# Side chains at the interface of a NapD minibinder

The target is NapD from Selenomonas, a chaperone for periplasmic nitrate reductase. Its binding site spans a set of strands, where hydrophobic, polar and charged side chains lie close together, and an acidic helical stretch.

Target sequence: MAIASLILQLEPGKAEQVQASLSSFSQLNIEKTTPTGELILVAEESSLTKLQQLCFDLEKIPGILGVLPSYVTTADEDDTDDSQN

Starting minibinder, 73 residues: SSRLELMLEAFIPQLKRFLKRKGVEGVDVEELVNEKYDEFLKKYKGESEDELEKKLLREQREFMREIYRKAKQ

Folding the sequences together gives this model.
Amino acid sequence: MAIASLILQLEPGKAEQVQASLSSFSQLNIEKTTPTGELILVAEESSLTKLQQLCFDLEKIPGILGVLPSYVTTADEDDTDDSQN
Amino acid sequence: SSRLELMLEAFIPQLKRFLKRKGVEGVDVEELVNEKYDEFLKKYKGESEDELEKKLLREQREFMREIYRKAKQ
């Protein structure tokens, strides 16, 4: 289980169009928009590999200028970081 | 907004989701994160943006571990 926040940089005026495109991704939750036009998402995937693929897929969506992944959290009880960097 | 501010804003809902999945309640996530961010800015005053971003990610990792450990008591 991997949880990450993602920051989407959008073309001005494209937030609604991008949000409509994002509705097809059930693993995403749109948390907020910023005053400067970014979208903040929280993504939840079963693995880090699937999370990476999600980020790649998001970069292809028209209206998205960039995807800034932040810290990735695993739900591992004993070893939150040793398995990956 | 600066990239650091965006990373901080994104960290809050991520931490809320993580704590919810762990069954942790009673944590004022926004207050704790904002306090840590103020300390972070004072600690690393004058660092380059690239260095601050790397250090912020490490600080967030350590912070999540600390909160989870305390909640397991």
């Amino acid at each position: 289980m991997a949880i990450a926040s993602l920051i989407l940089q959008l073309e001005p005026g494209k937030a609604e169009q991008v949000q409509a495109s994002l509705s097809s991704f059930s693993q995403l939750n749109i948390e907020k928009t910023t005053p400067t036009g970014e979208l903040i998402l929280v993504a939840e995937e079963s693995s880090l590999t699937k999370l990476q693929q999600l980020c790649f897929d998001l970069e292809k969506i028209p209206g998205i200028l960039g995807v800034l992944p932040s810290y990735v959290t695993t739900a591992d009880e004993d070893d939150t970081d040793d398995s990956q960097n | 907004s600066s990239r650091l501010e965006l990373m901080l804003e994104a960290f809050i809902p991520q931490l809320k989701r993580f704590l919810k999945r762990k069954g942790v309640e009673g944590v004022d996530v926004e207050e704790l994160v904002n306090e840590k961010y103020d300390e972070f800015l004072k600690k690393y005053k004058g660092e380059s943006e690239d260095e601050l971003e790397k250090k912020l990610l490490r600080e967030q990792r350590e912070f999540m571990r600390e909160i989870y450990r305390k909640a397991k008591q």

All structures and binding effects described here are computed, not measured. Each step makes one or two replacements in the template, meaning the best design so far, and they carry forward only where stated.

## The strand face and the helices over it

What happens with A10->N, in the binder's first helix?

Result: The replacement is predicted to be strongly deleterious. Alanine rests against target I7, whereas the asparagine variant cannot be placed on the target with confidence. A larger, polar group probably fits poorly against this hydrophobic spot.

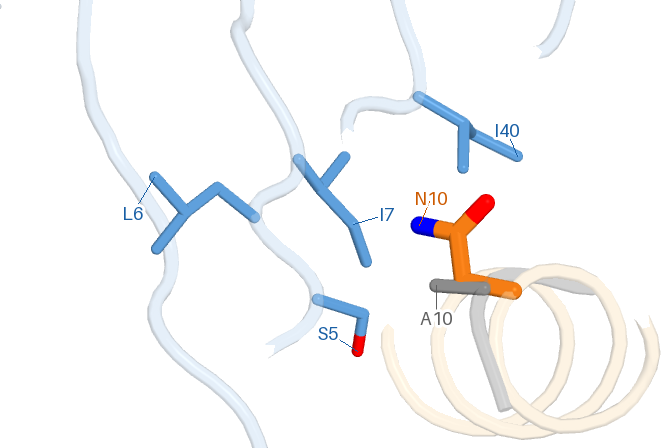
A10->N laid onto the template's pose, with the old side chain in gray, the new in orange, and target S5, L6, I7 and I40 in blue. Each close-up shows one of several predicted models, with close polar atoms joined by dashes; a bond that most other predictions lack is treated as absent in the text.

How does R61->K, in the binder's third helix, fare?

Result: It is predicted to be neutral. Lysine keeps the positive charge and the contact with target Y71, and also reaches target D82. Elsewhere, binder Q60 gains a hydrogen bond while binder M64 loses packing, changes that may offset each other.

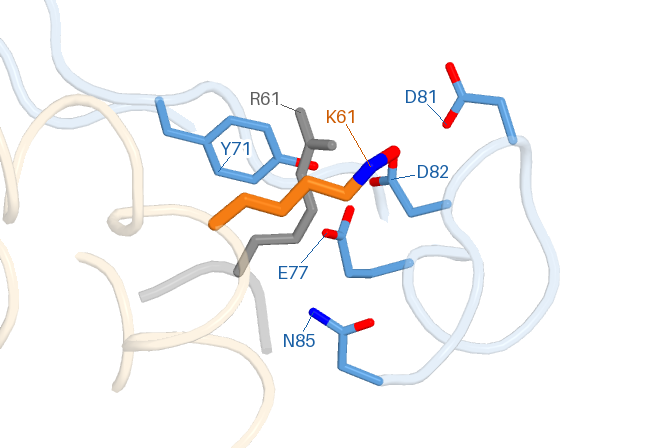
R61->K near target Y71, E77, D81 and D82.

What follows from making Q14->H and F18->Y together in the first helix?

Result: The pair comes out ahead in the prediction and enters the template. Histidine keeps glutamine's hydrogen bonds to target S5 and T73, and trades those to the backbone of I3 and Y71 for packing against I3, Y71 and V72. Tyrosine retains phenylalanine's contact with target T73 and adds D78. Broader packing may explain the gain, but this step alone cannot credit either replacement.

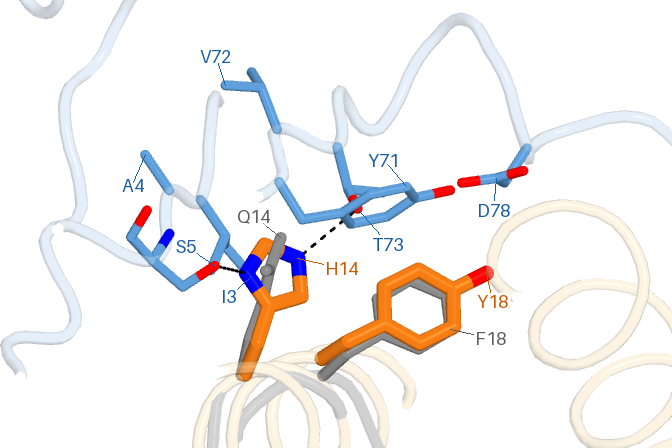
Q14->H and F18->Y with target I3, S5, Y71, V72, T73 and D78.

What is the effect of R17->A, on the same helix?

Result: The variant comes out level in the prediction. Arginine lies against target I3 and V42 and forms a salt bridge with E44, while alanine hardly reaches them. The contacts do not explain why this loss costs so little.

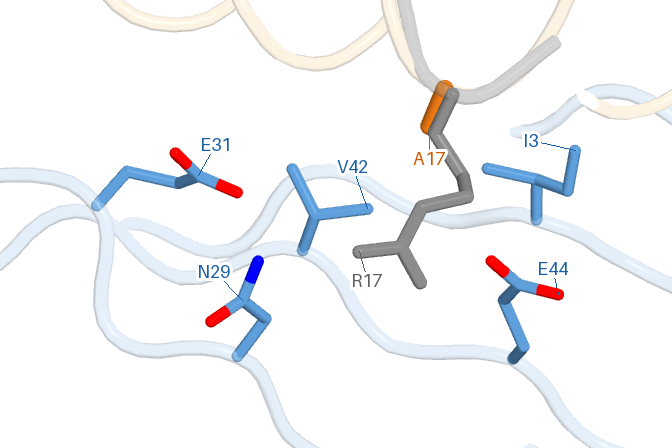
R17->A beside target I3, V42 and E44.

## Around target Y71 and the acidic helix

How does the design respond to K72->R, near the end of its third helix?

Result: By the model, it is about as likely to bind as before. Lysine only grazes target D82 and arginine finds no lasting partner, consistent with a peripheral position.

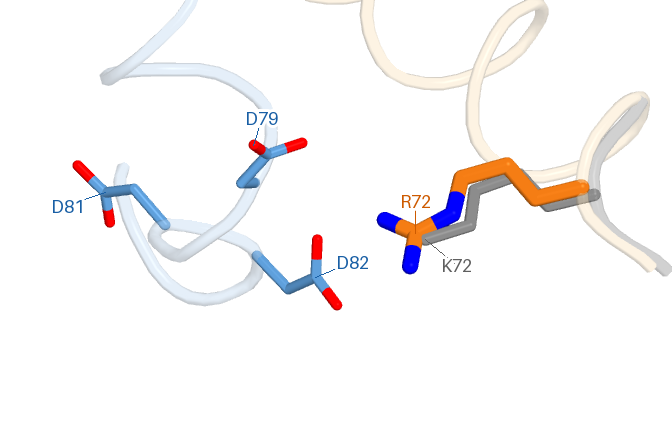
K72->R near target D79, D81 and D82.

What does R61->L do in the third helix?

Result: This variant comes out far behind in the prediction. Leucine packs against target Y71, but the backbone hydrogen bond to that residue disappears, as does the salt bridge from binder R65 to target E77. Neutral steps lose that bridge too. Since lysine is tolerated here, a likelier cause is the loss of positive charge near the acidic helix.

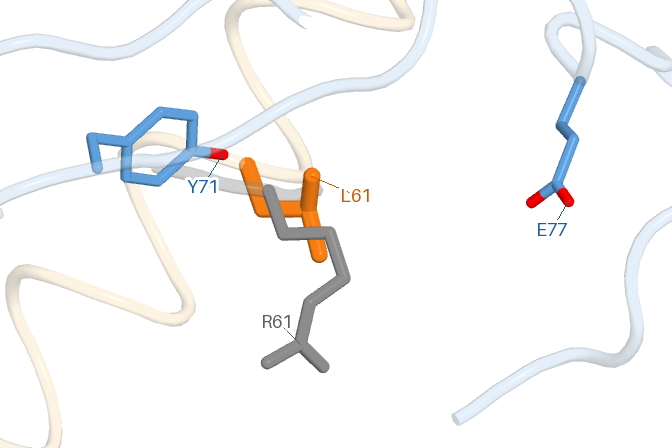
R61->L with target Y71 and E77.

What about L57->I, a turn earlier?

Result: The prediction is neutral. Leucine skims target S70 and Y71, and the similarly hydrophobic isoleucine settles against Y71 without evident benefit.

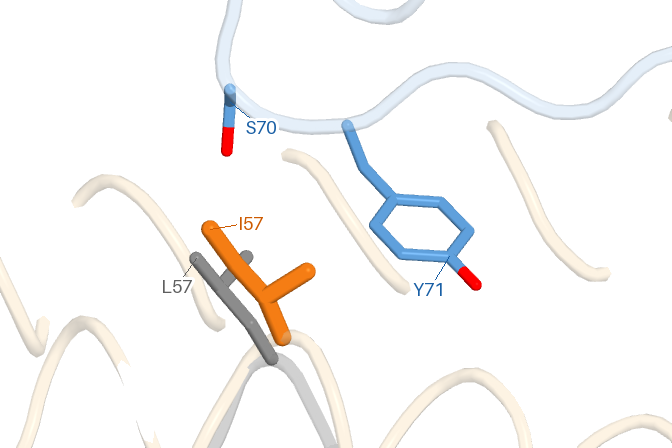
L57->I beside target S70 and Y71.

How does M64->H, also in the third helix, compare with the template?

Result: It is predicted to be beneficial and is carried forward. Like methionine, histidine lies against target Y71 and T73, but it also hydrogen-bonds to Y71. A ring that both packs and bonds may suit these hydroxyl-bearing residues enough to outweigh contacts lost elsewhere, including binder R61's backbone hydrogen bond.

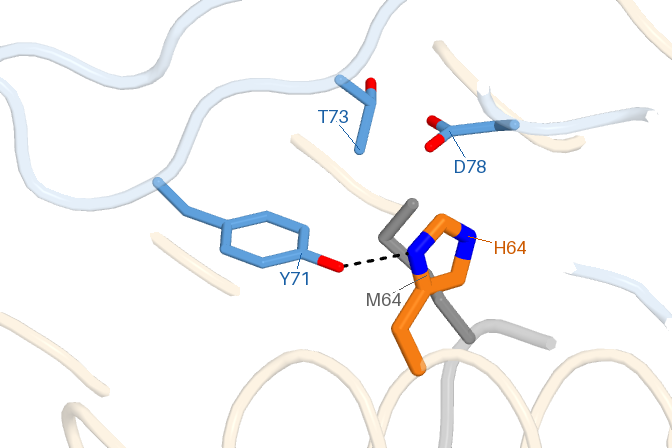
M64->H with target Y71, T73 and D78.

## The flanks of the site

What is the outcome of P13->E in the first helix?

Result: The variant ranks level with the template in the prediction. Proline touches target E31 and V42; glutamate touches E31 and I40, bringing two negative charges close. A new hydrogen bond from binder R17 to target N29 may help offset the repulsion.

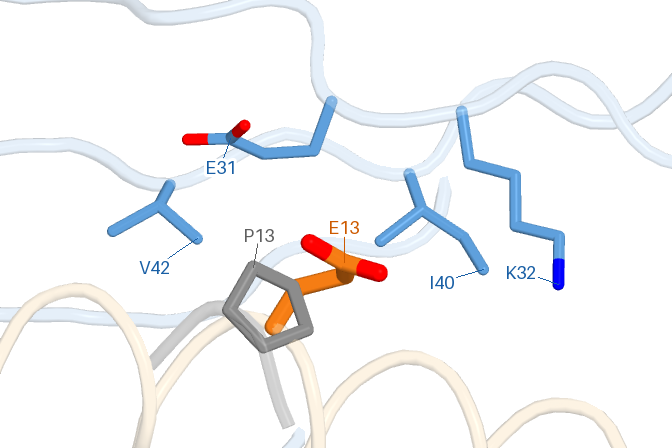
P13->E near target E31, K32, I40 and V42.

What happens when Y18->F restores the binder's starting residue?

Result: The reversal is predicted to be neutral, and the template keeps tyrosine. Either ring rests on target I3 and T73. The hydroxyl seems dispensable, which points to binder H14 as the source of the earlier paired gain.

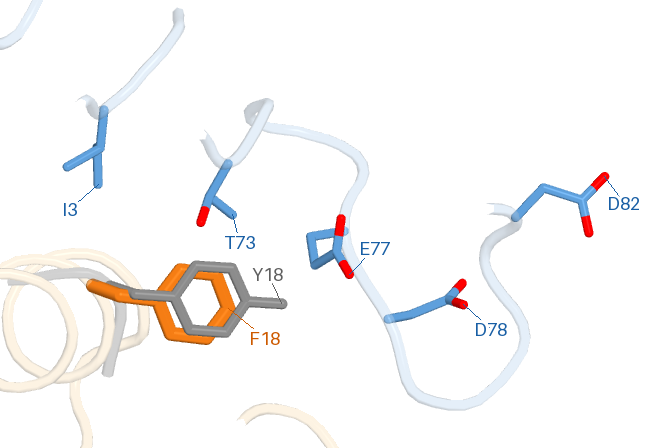
Y18->F with target I3, T73 and D78.

How does S1->K, in the loop that begins the binder, fare?

Result: The design is less likely to bind, by the model. Serine brushes target T36, and lysine only brushes T34 and T36. Binder L6 loses its contact with target T34, but these small shifts offer no clear explanation.

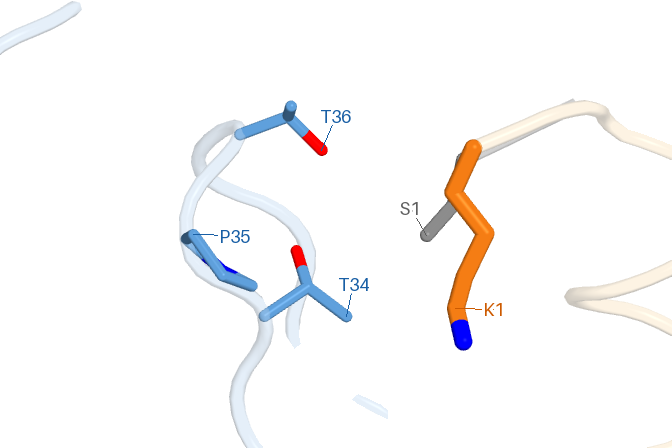
S1->K near target T34, P35 and T36.

## The middle of the strand face

What does Q60->M do in the third helix?

Result: It is predicted to be strongly deleterious. Both side chains lie against target Y71, so the cost may be indirect. Binder H14 shifts a hydrogen bond from the backbone of target S5 to that of I3, while binder R3 and L6 lose contact with target L68 and I7, respectively.

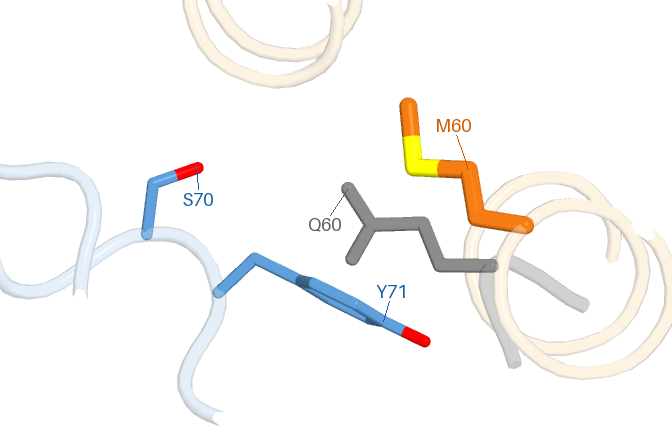
Q60->M beside target S70 and Y71.

What follows from A10->H in the first helix?

Result: The variant falls far behind in the prediction. In this template alanine lightly touches target S5, I7, I40 and S70; with histidine, no reliable arrangement of the complex emerges. Together with the asparagine result, this suggests room for only a small side chain.

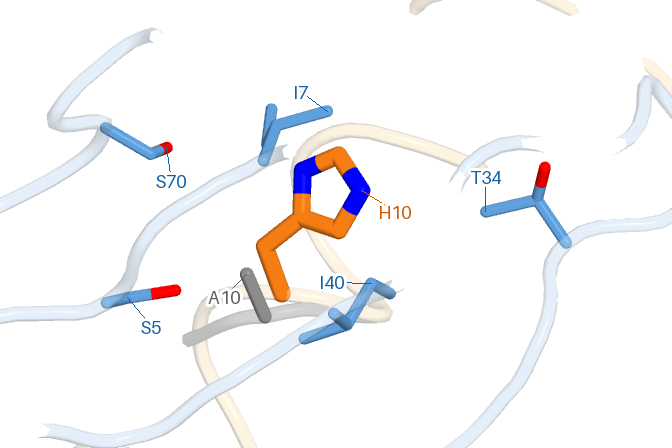
A10->H among target S5, I7, I40 and S70.

How does M7->L, a turn away, compare?

Result: It is predicted to be deleterious. Methionine grazes target I7 and S70, whereas leucine packs against S70 and binder H14 gains contact with target T73. The added contacts leave the decline unexplained.

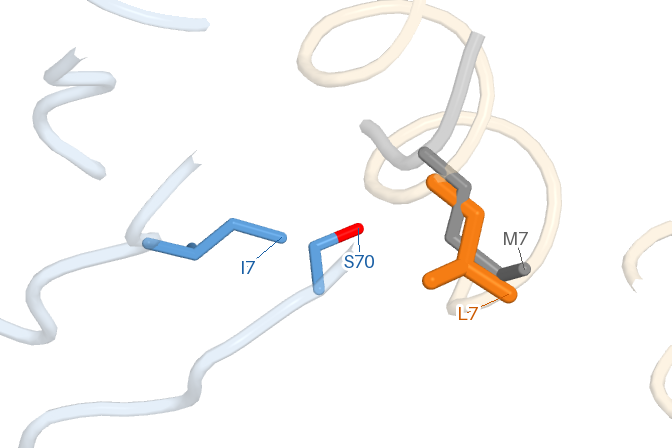
M7->L with target I7 and S70.

What is the effect of H14->I in the first helix?

Result: By the model, binding becomes much less likely. Isoleucine still meets target I3, A4, S5 and Y71, but its side chain cannot make histidine's hydrogen bonds to S5, Y71 and T73. Hydrophobic bulk alone appears insufficient among these polar groups.

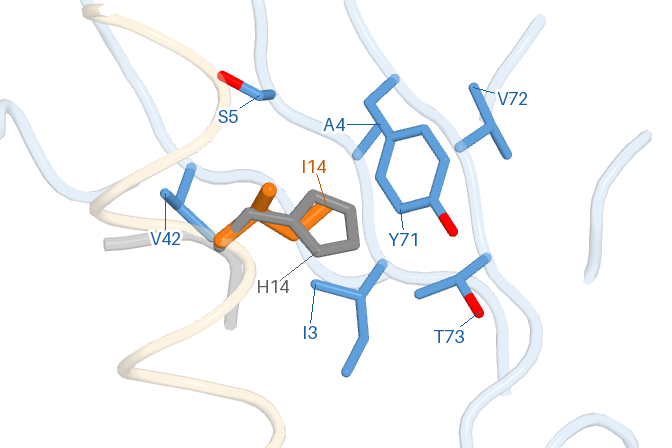
H14->I among target I3, A4, S5, Y71 and T73.

## From target E31 across to S5

What happens with P13->F in the first helix?

Result: The design comes out ahead in the prediction and becomes the template. Packing moves from target E31 and V42 to E31 and K32, whose side-chain carbons may offer the ring a surface. Removing proline could help the helix, and binder R17 gains a hydrogen bond to target N29. The neutral glutamate variant shares both features, however, so the ring is the likelier cause.

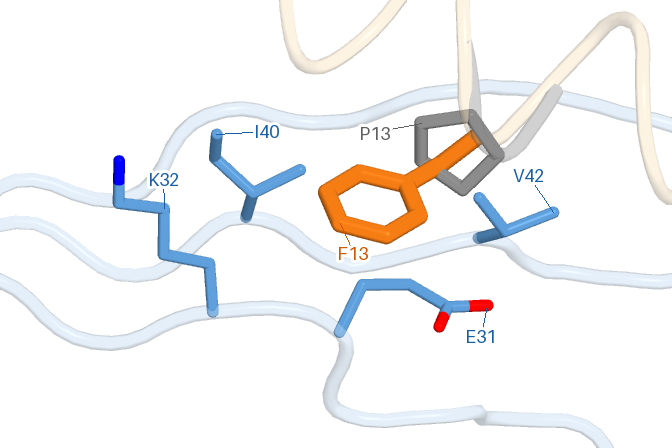
P13->F near target E31, K32, I40 and V42.

How do R17->A in the binder's first helix and E31->A in its second fare together?

Result: The pair is predicted to be neutral. Alanine at 17 gives up salt bridges to target E31 and E44 and the hydrogen bond to N29, keeping only a faint touch on V42. The binder's own position 31 makes no stable target contact before or after. Again, arginine's contacts seem dispensable.

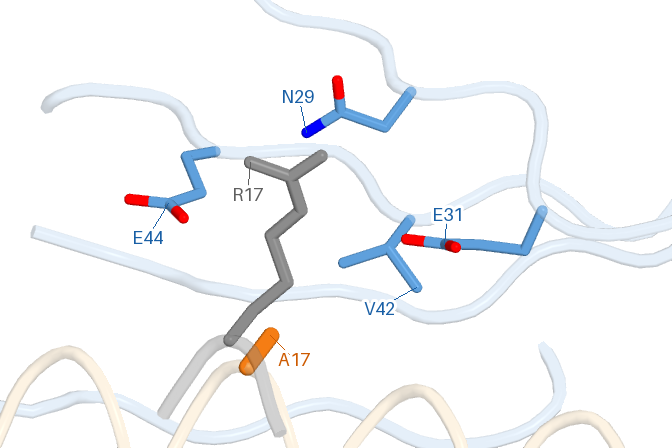
R17->A with target N29, E31, V42 and E44.

What does H14->Q, a return to the binder's starting residue, do?

Result: The variant is far less likely to bind, by the model. Glutamine here hydrogen-bonds to the backbone of target I3, but lacks histidine's bonds to S5 and T73 and its packing on V72 and T73. Glutamine does bond to S5 and T73 in the starting design, so histidine's advantage probably lies in combining such bonds with broad ring packing.

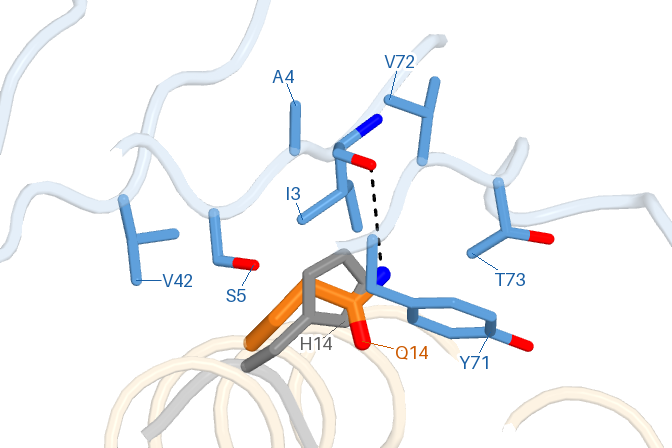
H14->Q among target I3, S5, Y71, V72 and T73.

## The interface as a whole

The best design carries P13->F, Q14->H, F18->Y and M64->H. It comes out far ahead of the start in the prediction, with a confidently modelled interface.

Its sequence: SSRLELMLEAFIFHLKRYLKRKGVEGVDVEELVNEKYDEFLKKYKGESEDELEKKLLREQREFHREIYRKAKQ

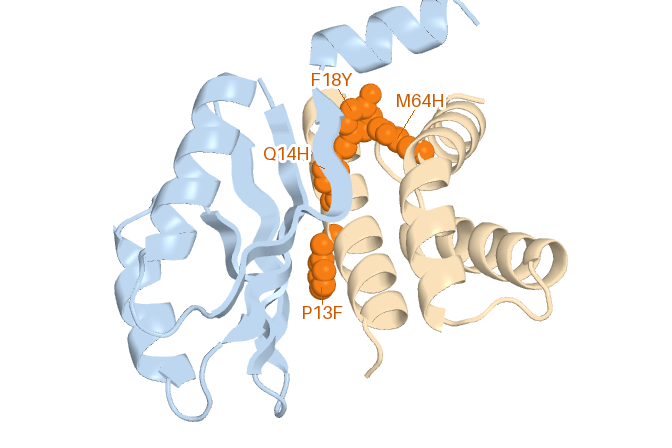
The whole complex, with the target in pale blue, the binder in pale orange and side chains that differ from the start as orange spheres.

The predictions favor a binder centered on histidine at 14, packing across the strands and hydrogen-bonding to target S5 and T73. They also favor phenylalanine at 13 against target E31 and K32, histidine at 64 and glutamine at 60 beside target Y71, a small residue at 10, and a positive charge at 61 near the acidic helix. Either tyrosine or phenylalanine serves at binder position 18, and positions 17, 31, 57 and 72 tolerate the replacements tried.

By the same predictions, a binder should avoid larger polar residues at 10, isoleucine or glutamine at 14, methionine at 60 and leucine at 61. Leucine at 7 and lysine at 1 carry smaller but clear predicted costs.